# An antibody against cold shock protein A

How does an antibody hold a small surface where acidic and basic side chains lie beside exposed aromatic rings? Charges give up water on binding and need partners in return, while rings favor close packing. That is the problem posed by our target, a putative bacterial cold shock protein A.

Target: MERGVVKWFDEEKGYGFVQSDVQSKDFFVHRSNVEDIEGVLEKGQRVEFEIGEGKRGPMAINVRSLQEEQA

Starting antibody Fv: VH: QVQLQQSGPEVVKPGASVKMSCKASGYNFRRYKMHWVRQKPGQGLDWIGYINPRNDDTDYDEKFKGKATLTSDTSTSTAYMELSSLRSEDTAVYYCARVEITYDIPSIFLYWGQGTLVTVSS VL: DIVMTQSPDSLAVSLGERVTMNCKSSQSLYNYYLDRNDLAWYQQKPGQSPKLLIYWASKRASGVPDRFSGSGSGTDFTLTISSVQAEDVAVYYCQQDYPGRTFGGGTKLEIK

Backbone model:
């Protein structure tokens, strides 16, 4: 289970990238692996995700929003 | 049923401005960008720009910056385009269009309004 | 800017003939991450709004007759109508979605 931030997401093409809090690389995310009903992510959104195997290498799967945490 | 109903034709003089509307129905207006496309008489299609009703974000093709202004009103599910400083070369049909966004269909213009004819004549 | 070039500008064919028209882009339209070409074809009949025919270069939109097919990849794309019918009289536009939304100049199809 990884945590990170949405680097960018093209809502019309249905894909983007998430930046892991701990790893030095970005992970591809497709809207089909976003657990929200609308399958949309926004830049800067905090997320939880798993690393799965994609056609082009590791990708983010089971992506869901992290609730806003109290500071 | 997704429908995009555009306002009626406009005849205006050079130098005037015109504001046209695109009323959306059959879907959640805030979830989809509204795109605008120009077609001059007997010519092809030119992408103008979009507005995102969720946050009022806009983007314009370079040749329409300063000419077109895109706004929306989520309470009426209506997108607007204002064209300023009209010249005869701005005579065209103006379409609103929305992409389809599903897992199996990419960002393509599936839904089109019927078009608004703007005629600029002296 | 991506330039989309369609050819020919117009053509006239007999009913039942096979028609091929071309679209070239100045840059590859292959989307590596989505593994598809971001290229669509539209049909516009006189006095009507454009209608989507083909997306991802080769996939027919819902309700589009089997006689319409698209092919190609990268920078070179083709729309084919296997047996032209009278209702196919229209202008056909290709369109790319990278970095913006650019249309080709169109190919006008007429029946002679």
């Amino acid at each position: 289970m990884e945590r990170g931030v949405v680097k960018w997401f093209d809502e019309e093409k249905g894909y983007g990238f998430v930046q892991s809090d701990v790893q030095s690389k970005d992970f591809f995310v497709h809207r089909s692996n976003v657990e929200d009903i609308e399958g949309v992510l926004e830049k800067g959104q905090r997320v939880e995700f798993e690393i799965g195997e994609g056609k082009r290498g590791p990708m983010a799967i089971n992506v869901r929003s992290l609730q806003e945490e109290q500071a | 049923q997704v429908q995009l109903q555009q306002s009626g034709p406009e005849v205006v003089k050079p130098g005037a401005s015109v504001k046209m509307s695109c009323k959306a129905s059959g879907y959640n207006f805030r979830r989809y960008k509204m795109h605008w496309v120009r077609q001059k008489p007997g010519q092809g299609l030119d992408w103008i720009g979009y507005i995102n009703p969720r946050n009022d974000d806009t983007d314009y093709d370079e040749k329409f910056k300063g000419k077109a202004t895109l706004t929306s009103d989520t309470s009426t599910s209506t997108a607007y385009m204002e064209l300023s400083s009209l010249r005869s070369e701005d005579t065209a049909v103006y379409y609103c269009a929305r992409v389809e966004i599903t897992y199996d269909i990419p960002s393509i213009f599936l839904y089109w309004g019927q078009g608004t004819l703007v005629t600029v004549s002296s | 800017d991506i330039v989309m070039t369609q050819s020919p500008d117009s053509l006239a064919v007999s009913l039942g003939e096979r028609v091929t028209m071309n679209c070239k882009s100045s840059q590859s339209l292959y989307n590596y991450y989505l593994d598809r070409n971001d290229l669509a074809w539209y049909q516009q009949k006189p006095g009507q709004s454009p209608k989507l025919l083909i997306y991802w270069a080769s996939k027919r939109a819902s309700g589009v007759p089997d006689r319409f097919s698209g092919s190609g990849s990268g920078t070179d794309f083709t729309l084919t109508i296997s047996s032209v019918q009278a209702e196919d009289v229209a202008v056909y536009y290709c369109q790319q979605d990278y970095p913006g939304r650019t249309f080709g100049g169109g190919t006008k199809l007429e029946i002679k």

Numbering runs sequentially along each chain. All structures and binding effects here are computed estimates that experiments would have to confirm.

The target's strands present Y15, F17, F28 and H30. Its loops supply acidic E11, E12, E38 and E42, basic K13, R31 and R56, and the neutral S32 and V40. Each round is compared with the running best, initially the starting antibody.

## The acidic loops and aromatic face

Q: Is it true that heavy-chain K33H with S107R would leave binding unaffected?

A: No, predicted binding drops sharply. Heavy-chain K33 packs against target E11 and E12, while S107 touches E12 and K13 and shares a backbone hydrogen bond with E12. The variant has no reliable pose. Histidine probably gives up useful positive charge, and arginine may crowd a tight spot.

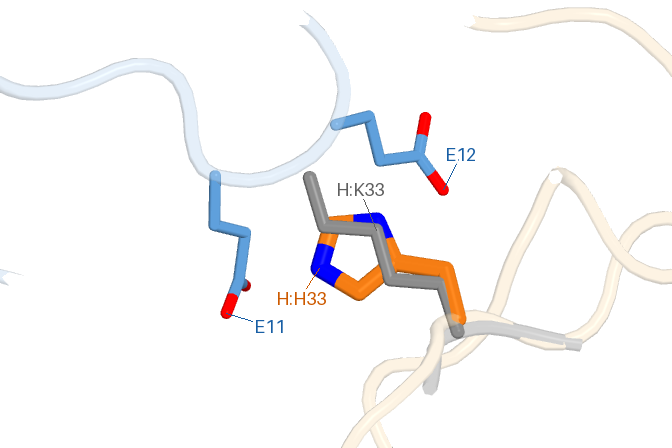
Heavy-chain K33H is overlaid on the earlier pose near target E11 and E12, with the old side chain gray, the new one orange and target residues blue. Dashes in these pictures mark polar contacts in a single prediction; a bond that most other predictions lack is treated as absent in the text.

Q: Does heavy-chain Y32R and R54Y, with light-chain Y33W, lose or gain affinity?

A: Neither, by prediction, so the running best stays. Heavy-chain R32 gains a salt bridge to target E38, and light-chain W33 extends the packing on Y15, F17 and F28 to R56. However, heavy-chain Y54 only grazes E42, where arginine bridged to both E11 and E42, and N52 loses its hydrogen bond to E11. Gains and losses may cancel.

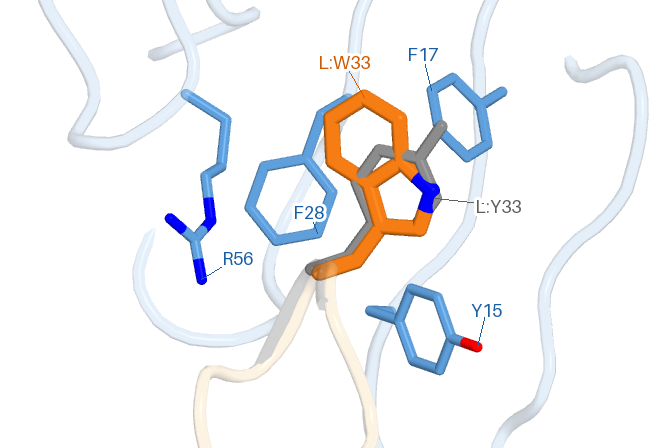
Light-chain Y33W is shown with target Y15, F17, F28 and R56.

Q: Is binding enhanced by heavy-chain K33H with R54H?

A: No, it is predicted to be greatly diminished, and the pose becomes uncertain. Both original side chains are cations facing the target's E11, E12 and E42 cluster. Shorter, mostly neutral histidines probably complement those acids poorly.

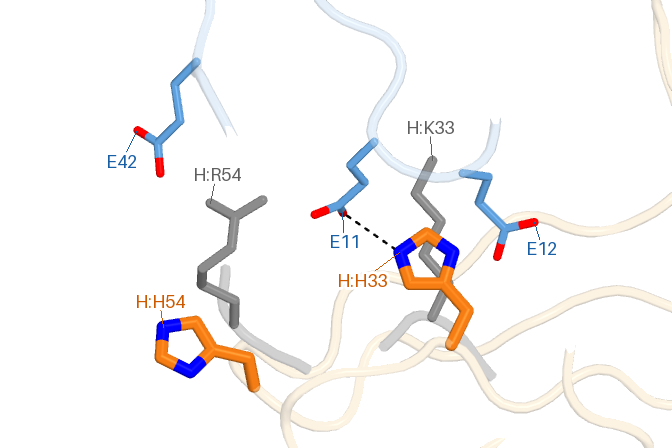
Heavy-chain K33H and R54H are shown with target E11, E12 and E42.

Q: Should we worry about heavy-chain R31Y and S107D with light-chain Y33M?

A: Yes, binding is predicted to worsen greatly, with no dependable pose. Tyrosine cannot keep heavy-chain R31's salt bridge to target E38, aspartate brings negative charge near E12, and methionine removes a ring from the aromatic face. Any of these could be responsible.

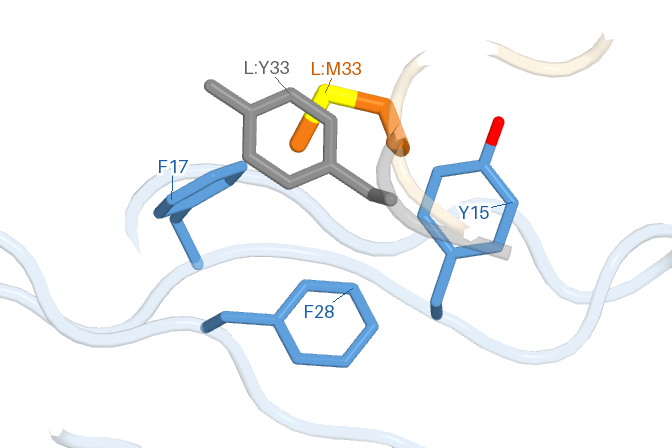
Light-chain Y33M is shown with target Y15, F17 and F28.

## The charged contacts of light-chain CDR1

Q: Would light-chain Y32H with D38S bind weaker or stronger?

A: Weaker, the prediction says. Light-chain Y32 packs on target R56 and hydrogen-bonds to it through the backbone, while D38 pairs with K13. The variant's pose is unclear, but a smaller ring and a missing acid plausibly suit those cations less well.

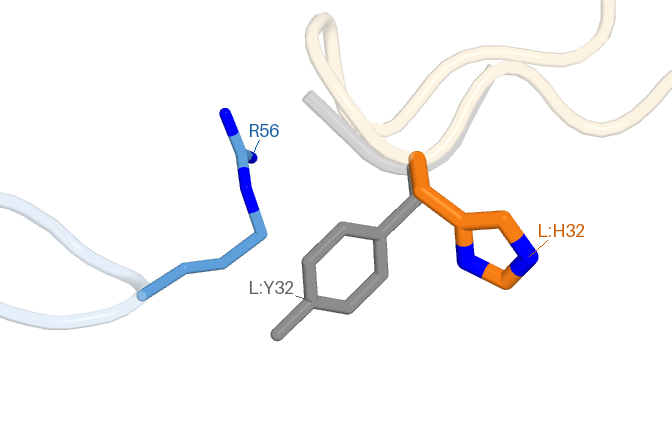
Light-chain Y32H is shown with target R56.

Q: Would heavy-chain S107H with light-chain D35N leave binding unaffected?

A: No, computed binding falls steeply, and no trustworthy pose emerges. Asparagine lacks the charge behind light-chain D35's salt bridges to target K55 and R56. Histidine, like arginine and aspartate before it, may be too large for serine's place beside target E12.

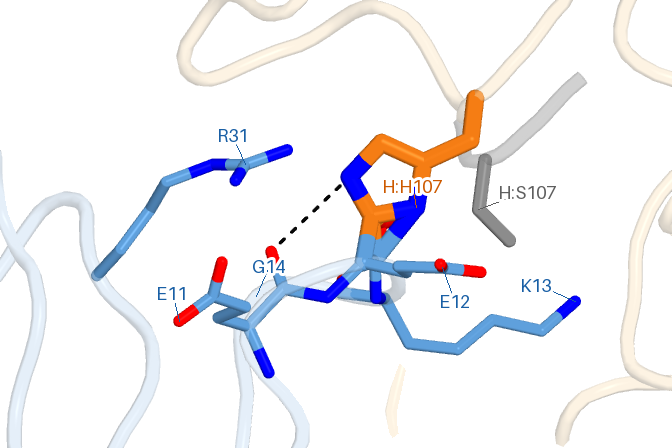
Heavy-chain S107H is shown with target E11, E12, K13, G14 and R31.

Q: Can you tell me whether heavy-chain R31V with light-chain Y32N loses or gains affinity?

A: It loses a great deal of predicted affinity. Valine cannot form the salt bridge to target E38, and asparagine has no ring to lay against target R56. Without a settled pose, weakened grip on both loops remains an inference.

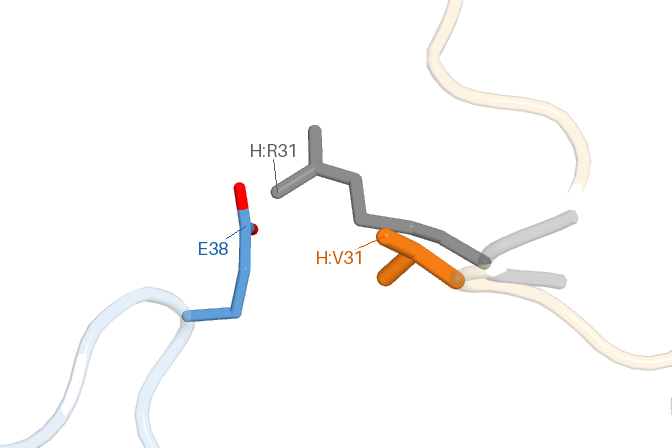
Heavy-chain R31V is shown with target E38.

Q: Does heavy-chain D56G with light-chain D38E enhance binding?

A: Yes, modelled binding is enhanced, and this becomes the running best. Light-chain E38 keeps the salt bridge to target K13 and adds packing against it, plausibly through its extra methylene. Heavy-chain position 56 makes no lasting contact either way, but could contribute indirectly.

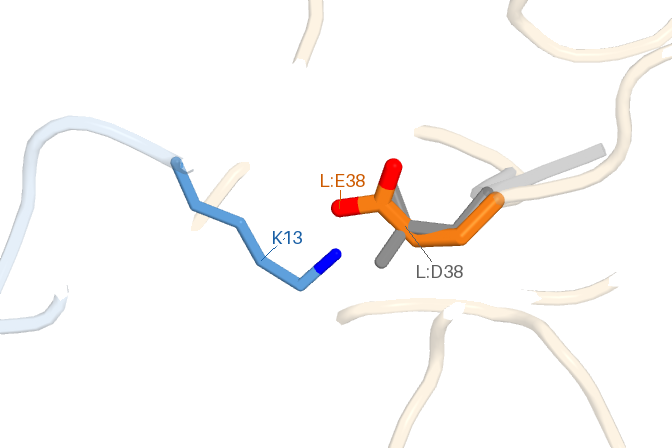
Light-chain D38E is shown with target K13.

## Around target E11, E12 and K13

Q: Is heavy-chain R54Y with light-chain R101V cause for concern?

A: Yes, binding is predicted to be much worse, and the pose is unresolved. Heavy-chain R54 pairs with target E11 and E42, and light-chain R101 with E12. R54Y was tolerated earlier in different company, so the trouble may be valine or the combined loss of charge.

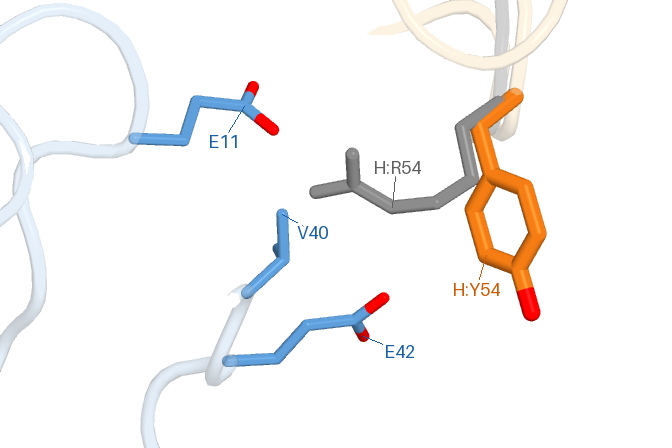
Heavy-chain R54Y is overlaid on the earlier pose near target E11, V40 and E42.

Q: Would heavy-chain N52G with light-chain L34N bind weaker than the running best, or stronger?

A: Much weaker, most likely, with no convincing modelled pose. Glycine removes the side chain that hydrogen-bonds to target E11. Polar asparagine is probably a poor replacement for leucine against target Y15 and the hydrocarbon stem of K13.

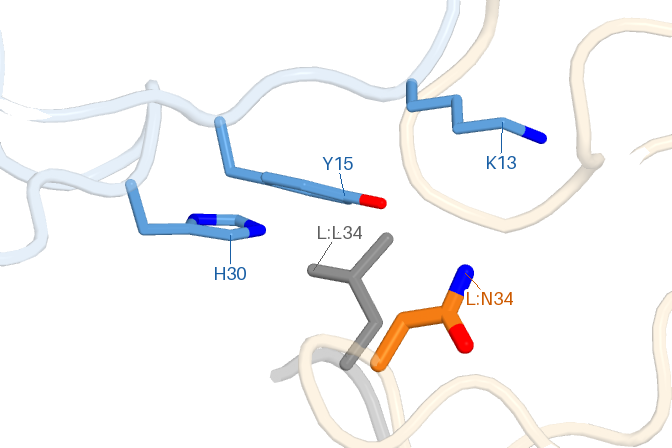
Light-chain L34N is shown with target K13, Y15 and H30.

Q: Is it true that heavy-chain I105L with light-chain R101K would leave binding unaffected?

A: No, predicted binding rises, and both substitutions are carried forward. Lysine preserves the salt bridge to target E12, and neither residue at heavy-chain 105 steadily touches the target. The contacts do not explain the gain.

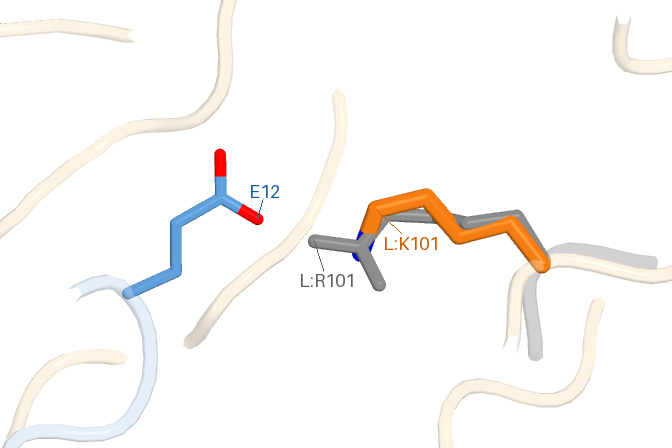
Light-chain R101K is shown with target E12.

Q: Does heavy-chain R54E and V99I, with light-chain Y98S, lose or gain affinity?

A: It loses heavily in the prediction. Heavy-chain E54 abandons target E11 and E42, presumably repelled, and N52 loses its bond to E11. Heavy-chain I99 packs on E12 as valine did, while light-chain 98 remains marginal. Target K13 loses its salt bridge to light-chain D97 and its packing with L34, though it pairs with light-chain E38. Charge reversal is the likeliest cause, but is not isolated.

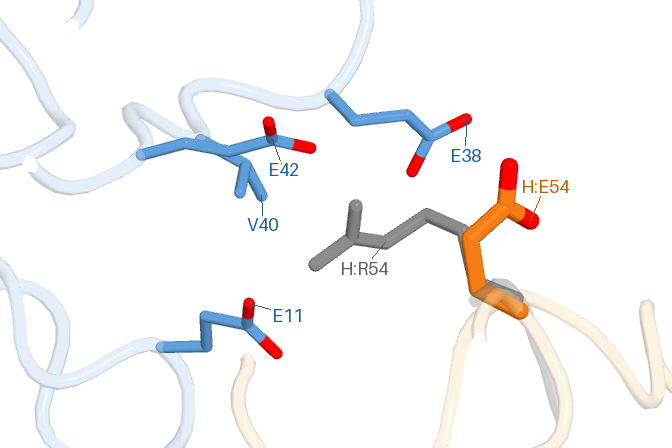
Heavy-chain R54E is shown with target E11, E38, V40 and E42.

Q: Is binding enhanced by light-chain Y32F with D97N?

A: No, it is expected to be greatly diminished. Phenylalanine keeps tyrosine's contacts with target R56. Asparagine keeps the backbone hydrogen bond to K13 but loses the salt bridge. Light-chain N31 also loses its hydrogen bond to Y15, and L34 its packing on K13, so the cost may lie in a broader loosening.

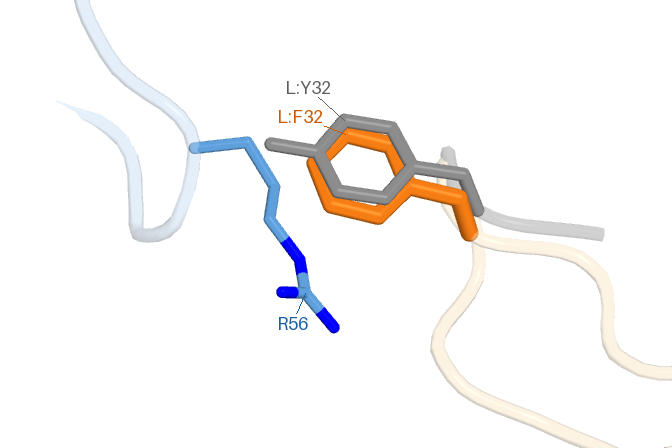
Light-chain Y32F is shown with target R56.

## Heavy-chain CDR3 and the aromatic face

Q: Should we worry about heavy-chain Y103N and L105G with light-chain L34I?

A: Yes, predicted binding worsens greatly despite new contacts. Where tyrosine only brushed target H30 and S32, heavy-chain N103 makes a backbone hydrogen bond to H30, and other heavy-chain contacts appear with target E12, R31 and E38. Light-chain I34 keeps Y15 but loses K13. Glycine, still out of contact, may make the loop too flexible, though the contacts leave the cause open.

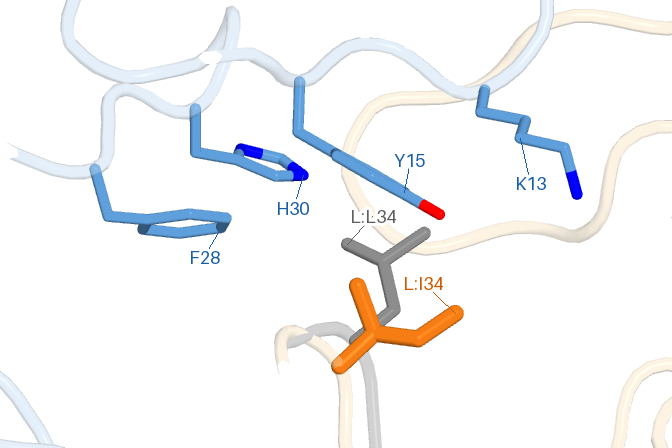
Light-chain L34I is shown with target K13, Y15, F28 and H30.

Q: Would heavy-chain Y103R and S107G, with light-chain Y33W, bind weaker or stronger?

A: Stronger, by prediction, and all are kept. Light-chain W33 again adds target R56 to its aromatic packing. Heavy-chain R103 packs on S32, while G107 retains only slight contact with E12. The smaller residue may let the loop settle, since heavy-chain I101 gains a backbone hydrogen bond to target R31. Light-chain D97 loses its salt bridge to K13, so that bridge appears dispensable here. No single substitution can take the credit.

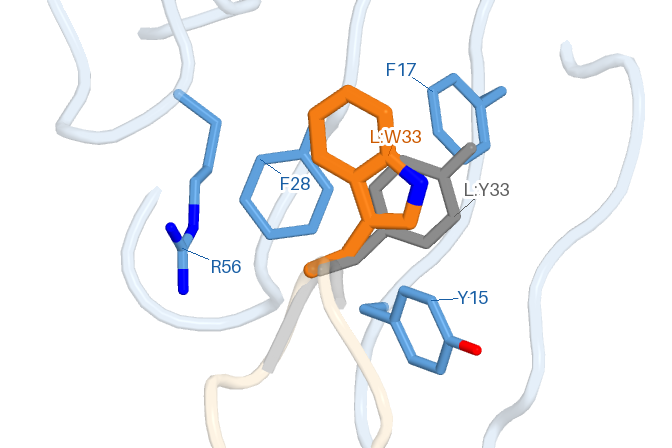
Light-chain Y33W is shown with target Y15, F17, F28 and R56.

## What the target wants

The best design overall carries heavy-chain D56G, Y103R, I105L and S107G, with light-chain Y33W, D38E and R101K. It is predicted to bind far better than the start, with moderate confidence in its interface.

Final design: VH: QVQLQQSGPEVVKPGASVKMSCKASGYNFRRYKMHWVRQKPGQGLDWIGYINPRNGDTDYDEKFKGKATLTSDTSTSTAYMELSSLRSEDTAVYYCARVEITRDLPGIFLYWGQGTLVTVSS VL: DIVMTQSPDSLAVSLGERVTMNCKSSQSLYNYWLDRNELAWYQQKPGQSPKLLIYWASKRASGVPDRFSGSGSGTDFTLTISSVQAEDVAVYYCQQDYPGKTFGGGTKLEIK

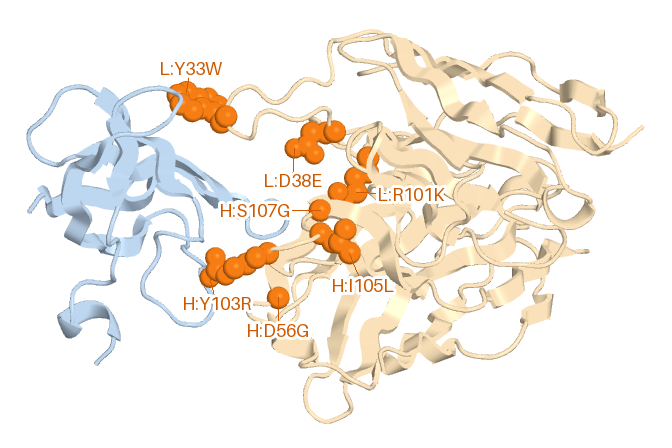
The final complex shows the target in pale blue, the binder in pale orange and side chains that differ from the start as orange spheres.

Because substitutions came in groups, the preferences at single positions are inferences. The predictions favor cations facing the target's acids: heavy-chain R31 at E38, K33 and R54 around E11, E12 and E42, and light-chain K101 at E12. Heavy-chain H35 and N52 add hydrogen bonds there, and position 107 is best kept small.

On the light chain, they favor a large aromatic at 33 over target Y15, F17 and F28, with leucine at 34 against Y15. Target R56 suits light-chain Y32 and D35, while K13 suits light-chain E38 and D97. They disfavor removing several charged partners at once, placing acids beside the target's glutamates, and trading the light chain's packing residues for smaller polar ones.